Client: The target is a bacterial DUF2087 domain-containing protein, with this sequence: MDDALKPYLDAESRITRWPTRKMKQDRAPLLAYLAAKFALGTFYNEKQVNELLKQWHTFEDWALLRRELIEQGYLQRNANGQAYWRTPGEKAYQDKEF

The starting minibinder is: MSFADKFKNSGDLKIEGVGESEDAAMARATLRGFIFVVVKKAKKPVIEIYVKPKGEEEYFPFVIPKEKFEKMSFEDILEVLKKKAKKVLELLQ

The predicted pose of the binder on its target:
């Protein structure tokens, strides 16, 4: 766990507040932590995204978190907002075919 | 042909979903006991192909050149997916 996150987590590992402008450097680690809660390669609708975010934070602002995840590139969304996804991360490739 | 147009149900291959954004596209499909996730990122020169046998925890990652992918028909893509599934079975032995 990134030490920068510890002040933001409760005993149930939920994010308890959004870092202020003075602490904006903590936002990227926090968003990465939340993004990791999404299954790679899986499509979610907006309701499912909101429900997952509600599980992992306490301040009832899933709209803020969802917007930030999209804007900062942690999640992708189609144009009509019907599907959200987190792409699998890059790992060592098994068989390169260039 | 768009990214989505490259993915069609055929025989045992089922397209579970396709998403496209300005920055990326993803398709999820299943064939027999395998899950496939195919990813196109706007700023990368490769197509990523992730393969997981059902029941396994992790995807096996592969790449192909984006330029090659863009010239492929659906049938070409299906053959690539089958080849990667076979490779994954070999790696698991």
């Amino acid at each position: 766990m990134d030490d920068a996150l510890k002040p933001y987590l409760d005993a149930e590992s939920r994010i308890t507040r959004w870092p202020t402008r003075k602490m904006k450097q903590d936002r990227a680690p926090l968003l990465a932590y939340l993004a990791a809660k999404f299954a790679l390669g899986t499509f979610y609708n907006e309701k499912q995204v909101n429900e997952l975010l509600k599980q992992w934070h306490t301040f009832e602002d899933w709209a803020l978190l969802r917007r930030e995840l999209i804007e900062q590139g942690y999640l992708q969304r189609n144009a009509n907002g019907q599907a959200y996804w987190r792409t699998p991360g890059e790992k060592a490739y098994q068989d390169k075919e260039f | 042909m768009s990214f989505a147009d490259k993915f069609k149900n055929s025989g045992d291959l089922k397209i579970e979903g396709v998403g496209e954004s300005e920055d990326a596209a993803m398709a999820r499909a299943t064939l027999r006991g395998f899950i496939f996730v195919v990813v196109k990122k706007a700023k990368k020169p490769v197509i990523e192909i992730y393969v997981k046998p059902k029941g396994e925890e992790e995807y096996f990652p592969f790449v192909i050149p984006k330029e090659k992918f863009e010239k492929m028909s659906f049938e070409d893509i299906l053959e690539v997916l089958k080849k990667k599934a076979k490779k994954v079975l070999e790696l698991l032995q």

Consultant: The structures and binding effects here, however plausible, are all computed rather than measured.

Client: Is the S21D variant an improvement over the starting design, our baseline?

Consultant: No, it's a predicted step backward. The binder's Ser21 sits in a loop, hydrogen-bonding to the target's Gln76 and resting against Trp85. With aspartate there, no reliable binding pose emerges. A charged carboxylate may be a poor substitute for a small, neutral hydroxyl beside that aromatic ring.

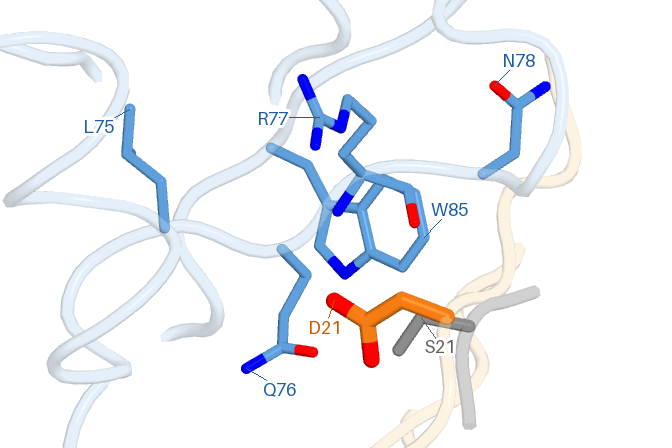
S21D laid onto the earlier pose, with the old side chain gray, the new one orange and target residues, including Gln76 and Trp85, blue. Dashes in these pictures mark polar contacts in a single prediction; some don't hold up in repeat predictions, and the text doesn't count them.

Client: How would you categorise K44Y: affinity-enhancing, affinity-reducing or affinity-neutral?

Consultant: Affinity-neutral in the prediction, so the baseline stays. Lys44, in a binder loop, forms a salt bridge with the target's Glu90, while tyrosine simply leans against that glutamate. Either the new contact compensates or the charge pair contributes little.

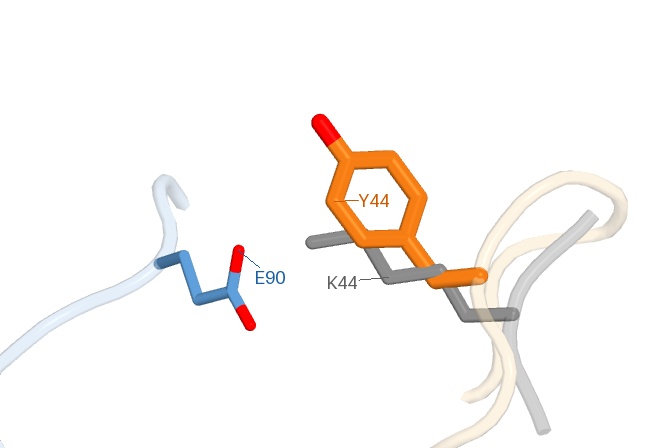
K44Y beside the target's Glu90.

Client: Does K84E leave binding intact?

Consultant: Yes, predicted binding is essentially untouched. Lys84, on the binder's second helix, pairs with the target's Glu97. Glutamate finds no lasting partner, and the binder's Val63 also loses contact with the target's Lys96. Since even reversing the charge is tolerated, this salt bridge looks dispensable.

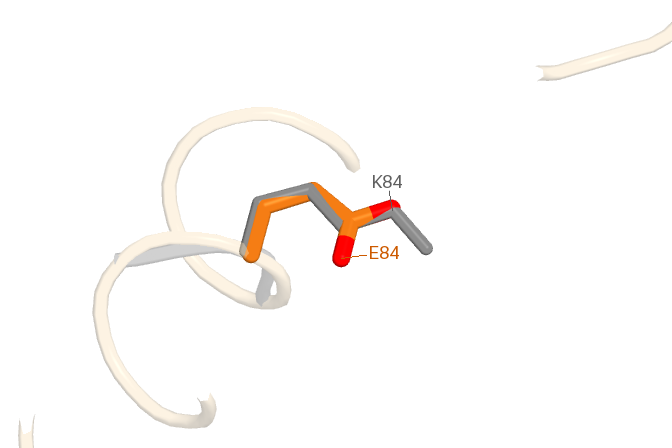
K84E with the old binder laid onto the new pose and no target residue near enough to draw.

Client: Is G19V tolerated without loss of affinity?

Consultant: No, predicted affinity drops. Gly19, in the binder's first strand, only grazes the target's Phe43 and Trp85, and the valine variant has no dependable docking position. Glycine's lack of a side chain may be what leaves room for those rings.

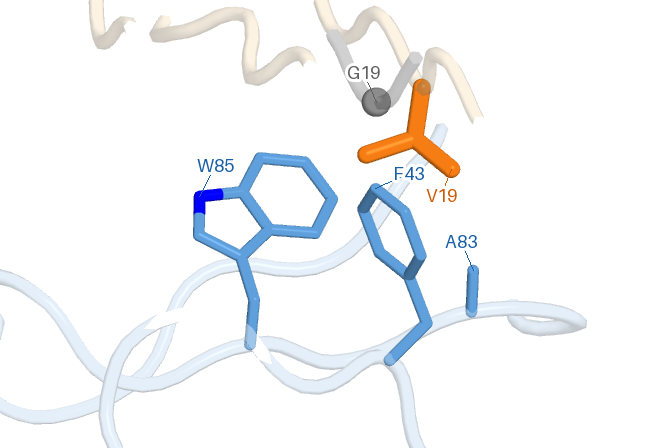
G19V with the target's Phe43, Ala83 and Trp85.

Client: Does V37S improve on the baseline?

Consultant: No, it's computed to be a step back. Val37, in the binder's third strand, lies against the target's Gly41 and Pro88. With serine, the placement of the binder becomes uncertain. A smaller, polar side chain probably covers that largely nonpolar patch less well.

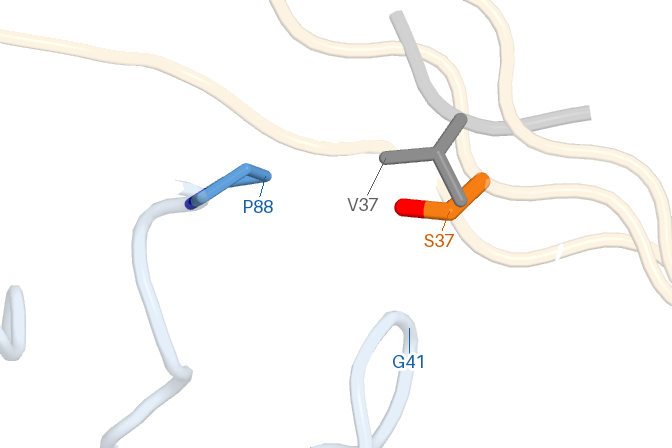
V37S near the target's Gly41 and Pro88.

Client: Which category does G17V fall into?

Consultant: Affinity-reducing, by prediction. Gly17, also in the binder's first strand, just brushes the target's Phe43, and valine leaves the complex without a well-defined arrangement. The branched side chain might crowd the ring or disturb the binder's own sheet.

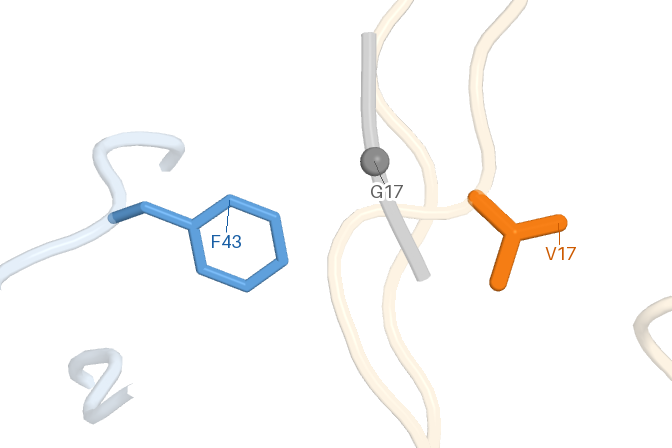
G17V next to the target's Phe43.

Client: Is binding preserved with G19Y?

Consultant: No, it's expected to impair binding. Tyrosine might seem a natural partner for the target's Phe43 and Trp85, which the binder's Gly19 scarcely reaches, but no convincing pose results. With valine and tyrosine both faring worse, lack of space is a reasonable inference.

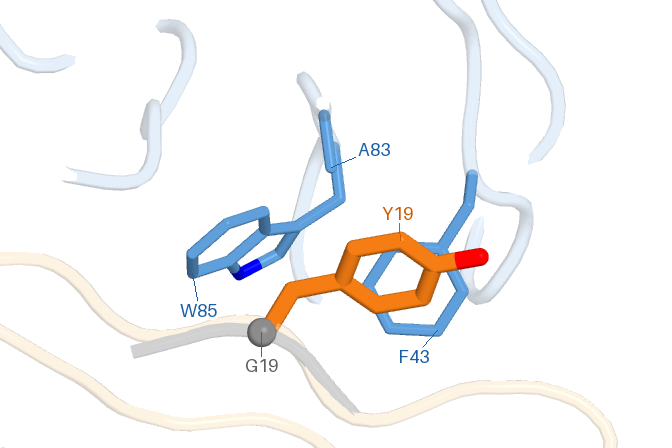
G19Y laid onto the earlier pose, with the target's Phe43, Ala83 and Trp85.

Client: Can the binder take V18R without losing affinity?

Consultant: No, the prediction is a loss. Val18, between the two glycines in the binder's first strand, has only marginal contact with the target's Phe43. The arginine variant can't be placed with confidence. So faint a contact doesn't explain the loss; valine may matter more to the binder's own fold.

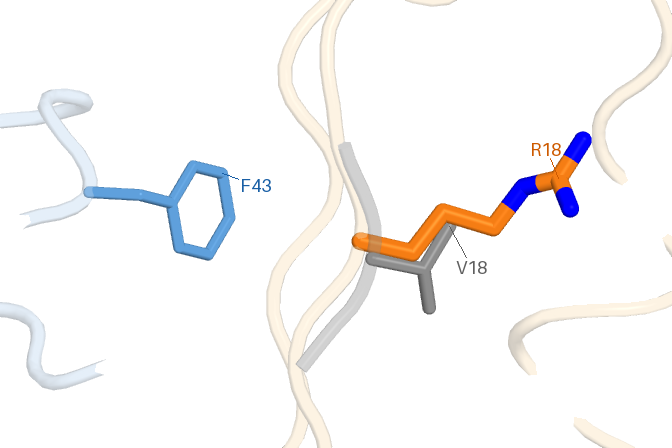
V18R and the target's Phe43.

Client: Is R28W a step up from the baseline?

Consultant: No, a predicted step down. Arg28, in the binder's second strand, hydrogen-bonds to the backbone of the target's Gly41 and lies along Phe43. Tryptophan yields no trustworthy pose. Its rigid ring presumably can't copy arginine's combination of a flexible stalk and a hydrogen-bonding tip.

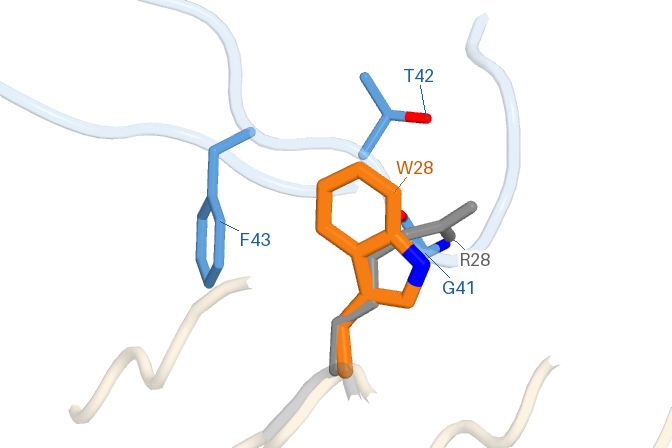
R28W with the target's Gly41, Thr42 and Phe43.

Client: How would you classify K84Y?

Consultant: Affinity-neutral, as modelled. The binder's residue 84 trades its salt bridge with the target's Glu97 for a hydrogen bond and close contact with Asp95. The binder's Pro61 and Val63 gain backbone hydrogen bonds with the target's Tyr93, and Phe62 touches it too, while Val63 leaves Lys96. New contacts don't guarantee a gain, and the starting design remains the baseline.

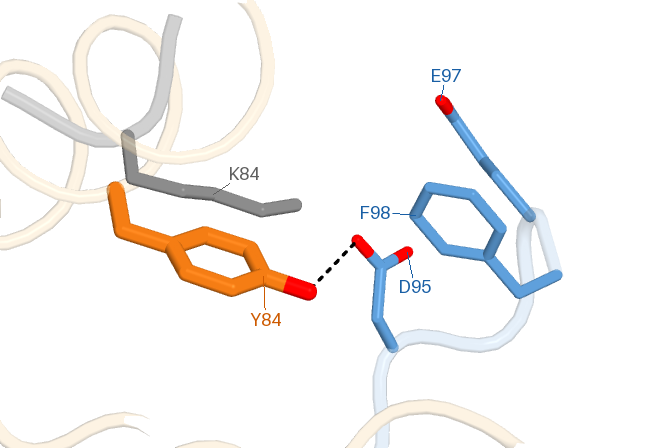
K84Y with the target's Asp95, Glu97 and Phe98.

Client: Does A24Y leave binding unharmed?

Consultant: No, predicted binding suffers. Ala24, in the binder's second strand, sits against the target's Gln76, and tyrosine leaves the docking unresolved. A space that suits a methyl group may be too tight for a phenol ring.

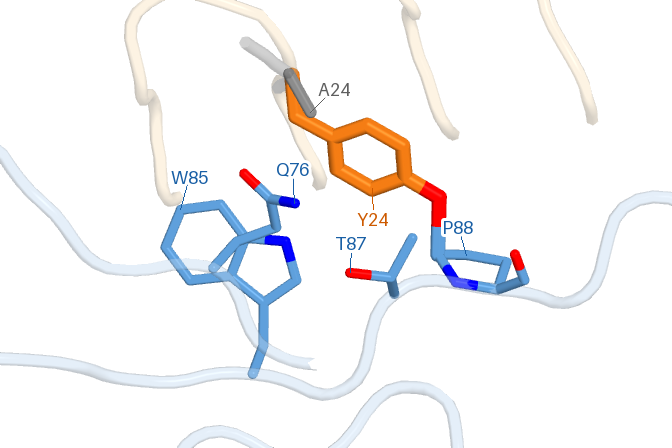
A24Y with the target's Gln76, Trp85, Thr87 and Pro88.

Client: Is P61V tolerated with no cost in affinity?

Consultant: Yes, and predicted affinity even improves greatly, making this the new baseline. Pro61, in the binder's fifth strand, rests against the target's Tyr93. Valine contacts the target's Lys91 and makes a backbone-to-backbone hydrogen bond with Gln94, while the binder's Tyr50 also reaches Lys91. Proline lacks a backbone NH; valine has one and is well suited to strands. That plausibly helps the target's C-terminal tail lie along this strand.

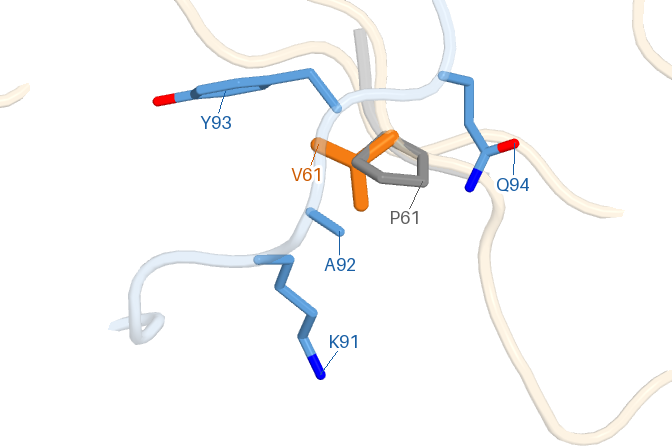
P61V with the target's Lys91, Ala92, Tyr93 and Gln94.

Client: Is V39Y an improvement over that baseline?

Consultant: Yes, a predicted improvement, and P61V+V39Y becomes the baseline. Val39, in the binder's third strand, touches the target's Pro88. Tyrosine keeps that contact and adds a hydrogen bond to the backbone of the target's Gly41. The binder's Met26 also gains the target's Thr42, though Val63 loses Lys96. A ring tipped with a hydroxyl seems to suit a site offering both a proline surface and an accessible backbone.

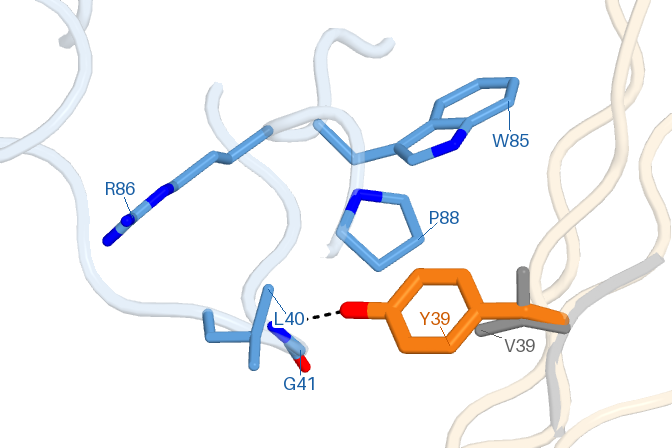
V39Y with the old binder laid onto the new pose, showing the target's Leu40, Gly41, Trp85, Arg86 and Pro88.

Client: Is A25F affinity-enhancing, affinity-reducing or affinity-neutral?

Consultant: Strongly affinity-reducing in the prediction. The binder's residue 25, in the second strand, hardly meets the target's Trp85 as either alanine or phenylalanine, and the binder's Tyr50 even gains contact with the target's Pro88. The contacts don't account for the drop, though the bulky ring could strain the binder's fold.

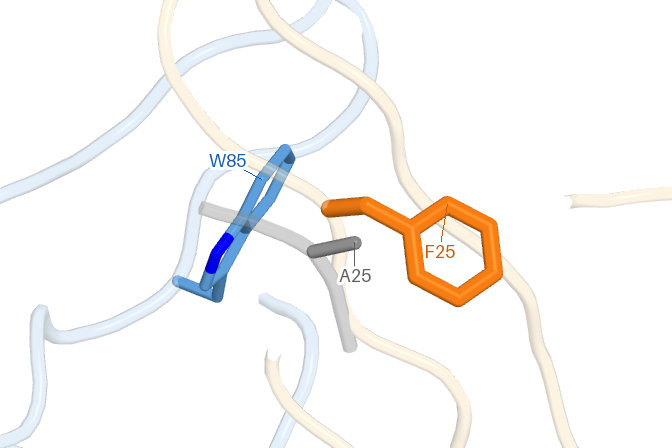
A25F near the target's Trp85.

Client: Does binding hold up with K41Q?

Consultant: Yes, and it's predicted to improve, so K41Q joins the baseline. The binder's Lys41, in the third strand, paired with the target's Glu90 in the starting design, but by now it lies against Pro88 instead. Glutamine does the same, so the contacts don't reveal the reason. A neutral amide may be more comfortable there than a charge without a partner.

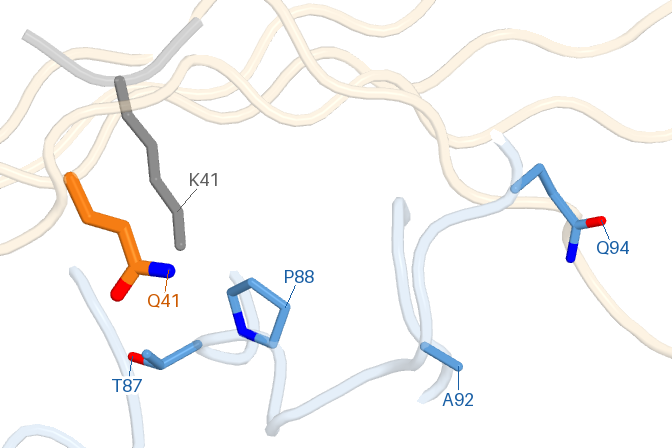
K41Q with the target's Thr87, Pro88, Ala92 and Gln94.

Client: Is F62Y accepted without a drop in affinity?

Consultant: Yes, with computed affinity about unchanged, so it isn't carried forward. Either ring at this spot in the binder's fifth strand lies against the target's Gln94 and Asp95. The added hydroxyl finds no hydrogen bond to the target, and the binder's Leu91 slips away from Gln94 at no evident cost.

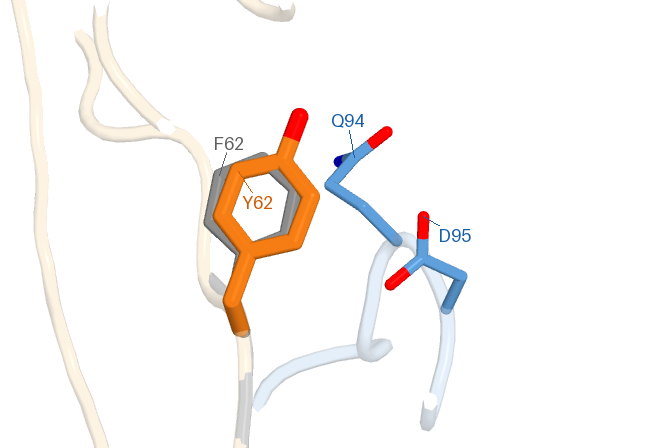
F62Y with the target's Gln94 and Asp95.

Client: Does S21I do better than the baseline?

Consultant: No, it's a large predicted step backward. Isoleucine gives up serine's hydrogen bond to the target's Gln76, contacting Phe43, Asn78 and Trp85 as the pose shifts. The binder's Ala24 moves from Gln76 to Phe43 and Trp85. Its Arg28 and Tyr39 both lose their hydrogen bonds to the target's Gly41 backbone, with Arg28 switching to that of Leu40. Taken with S21D, this suggests that a small, neutral hydrogen-bonding group here helps seat the binder.

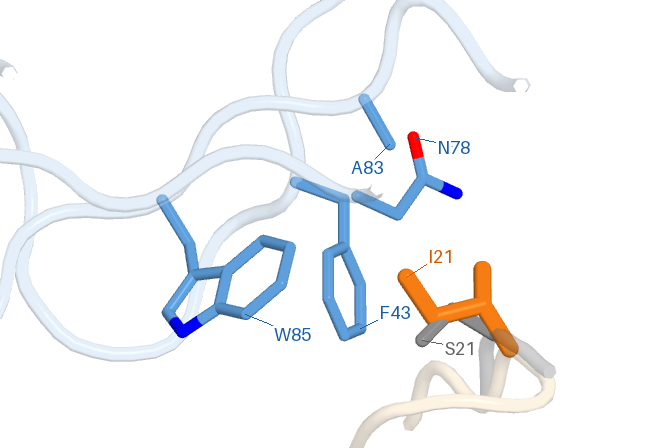
S21I with the old binder laid onto the new pose, showing the target's Phe43, Asn78, Ala83 and Trp85.

Client: What category would you give F60Y?

Consultant: Affinity-neutral, by prediction, and the baseline stands. Phe60, in the binder's fifth strand, touches the target's Gln94, and so does tyrosine. The shared ring apparently supplies the contact, with the hydroxyl adding little.

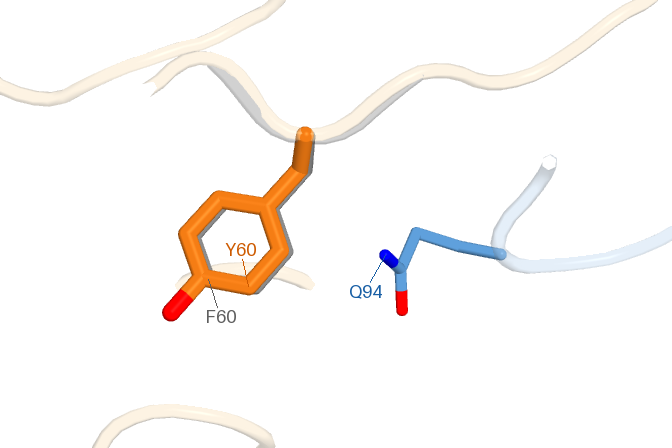
F60Y beside the target's Gln94.

Client: Does M26Q keep binding intact?

Consultant: No, it weakens predicted binding and is left out. Met26, in the binder's second strand, spreads across the target's Gly41, Thr42, Phe43 and Trp85. Glutamine retains all but Thr42 and hydrogen-bonds to the Gly41 backbone, but the binder's Tyr39 loses its own bond there, and the binder's Gln41 leaves the target's Pro88. New contacts from Tyr39 to the target's Trp85, and from the binder's Tyr59 to the target's Leu40, don't make up for it. Nonpolar methionine probably suits this aromatic patch better than an amide.

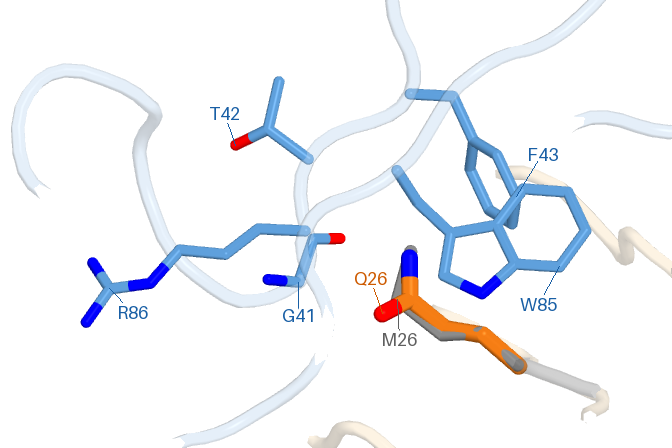
M26Q with the target's Gly41, Thr42, Phe43, Trp85 and Arg86.

Client: Which design comes out best overall?

Consultant: P61V+V39Y+K41Q, which has a confidently modelled interface and is predicted to bind far better than the starting design. Its sequence is: MSFADKFKNSGDLKIEGVGESEDAAMARATLRGFIFVVYKQAKKPVIEIYVKPKGEEEYFVFVIPKEKFEKMSFEDILEVLKKKAKKVLELLQ

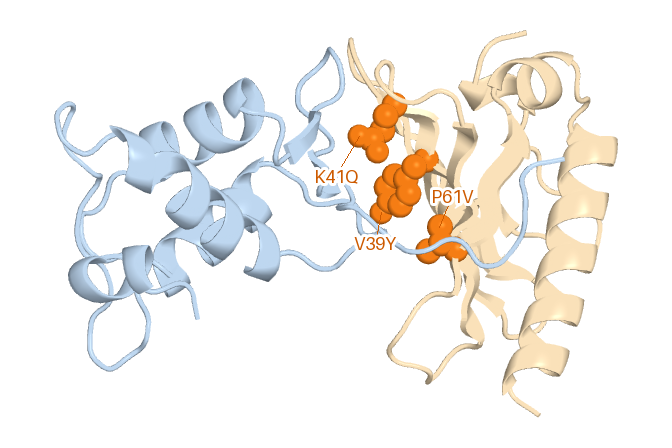
The whole final complex, with the target pale blue, the binder pale orange and the side chains that differ from the start as orange spheres.

Client: What does this target want from a binder?

Consultant: The predictions favor a sheet that covers the target's Gly41, Phe43, Trp85 and Pro88. On the binder, that means nonpolar Met26 and Val37, with Arg28 and Tyr39 hydrogen-bonding to the target's Gly41 backbone. A small, neutral Ser21 engages the target's Gln76, and glutamine is preferred to lysine at binder position 41, beside Pro88.

They also favor a strand that can pair with the target's tail around Tyr93 and Gln94, with valine rather than proline at binder position 61. Phenylalanine and tyrosine serve about equally at 60 and 62, and the salt bridges from 44 and 84 appear optional.

What they disfavor on the binder is added bulk at Gly17, Gly19, Ala24 or Ala25, arginine at 18, aspartate or isoleucine at 21, tryptophan at 28, and polar replacements at 26 and 37.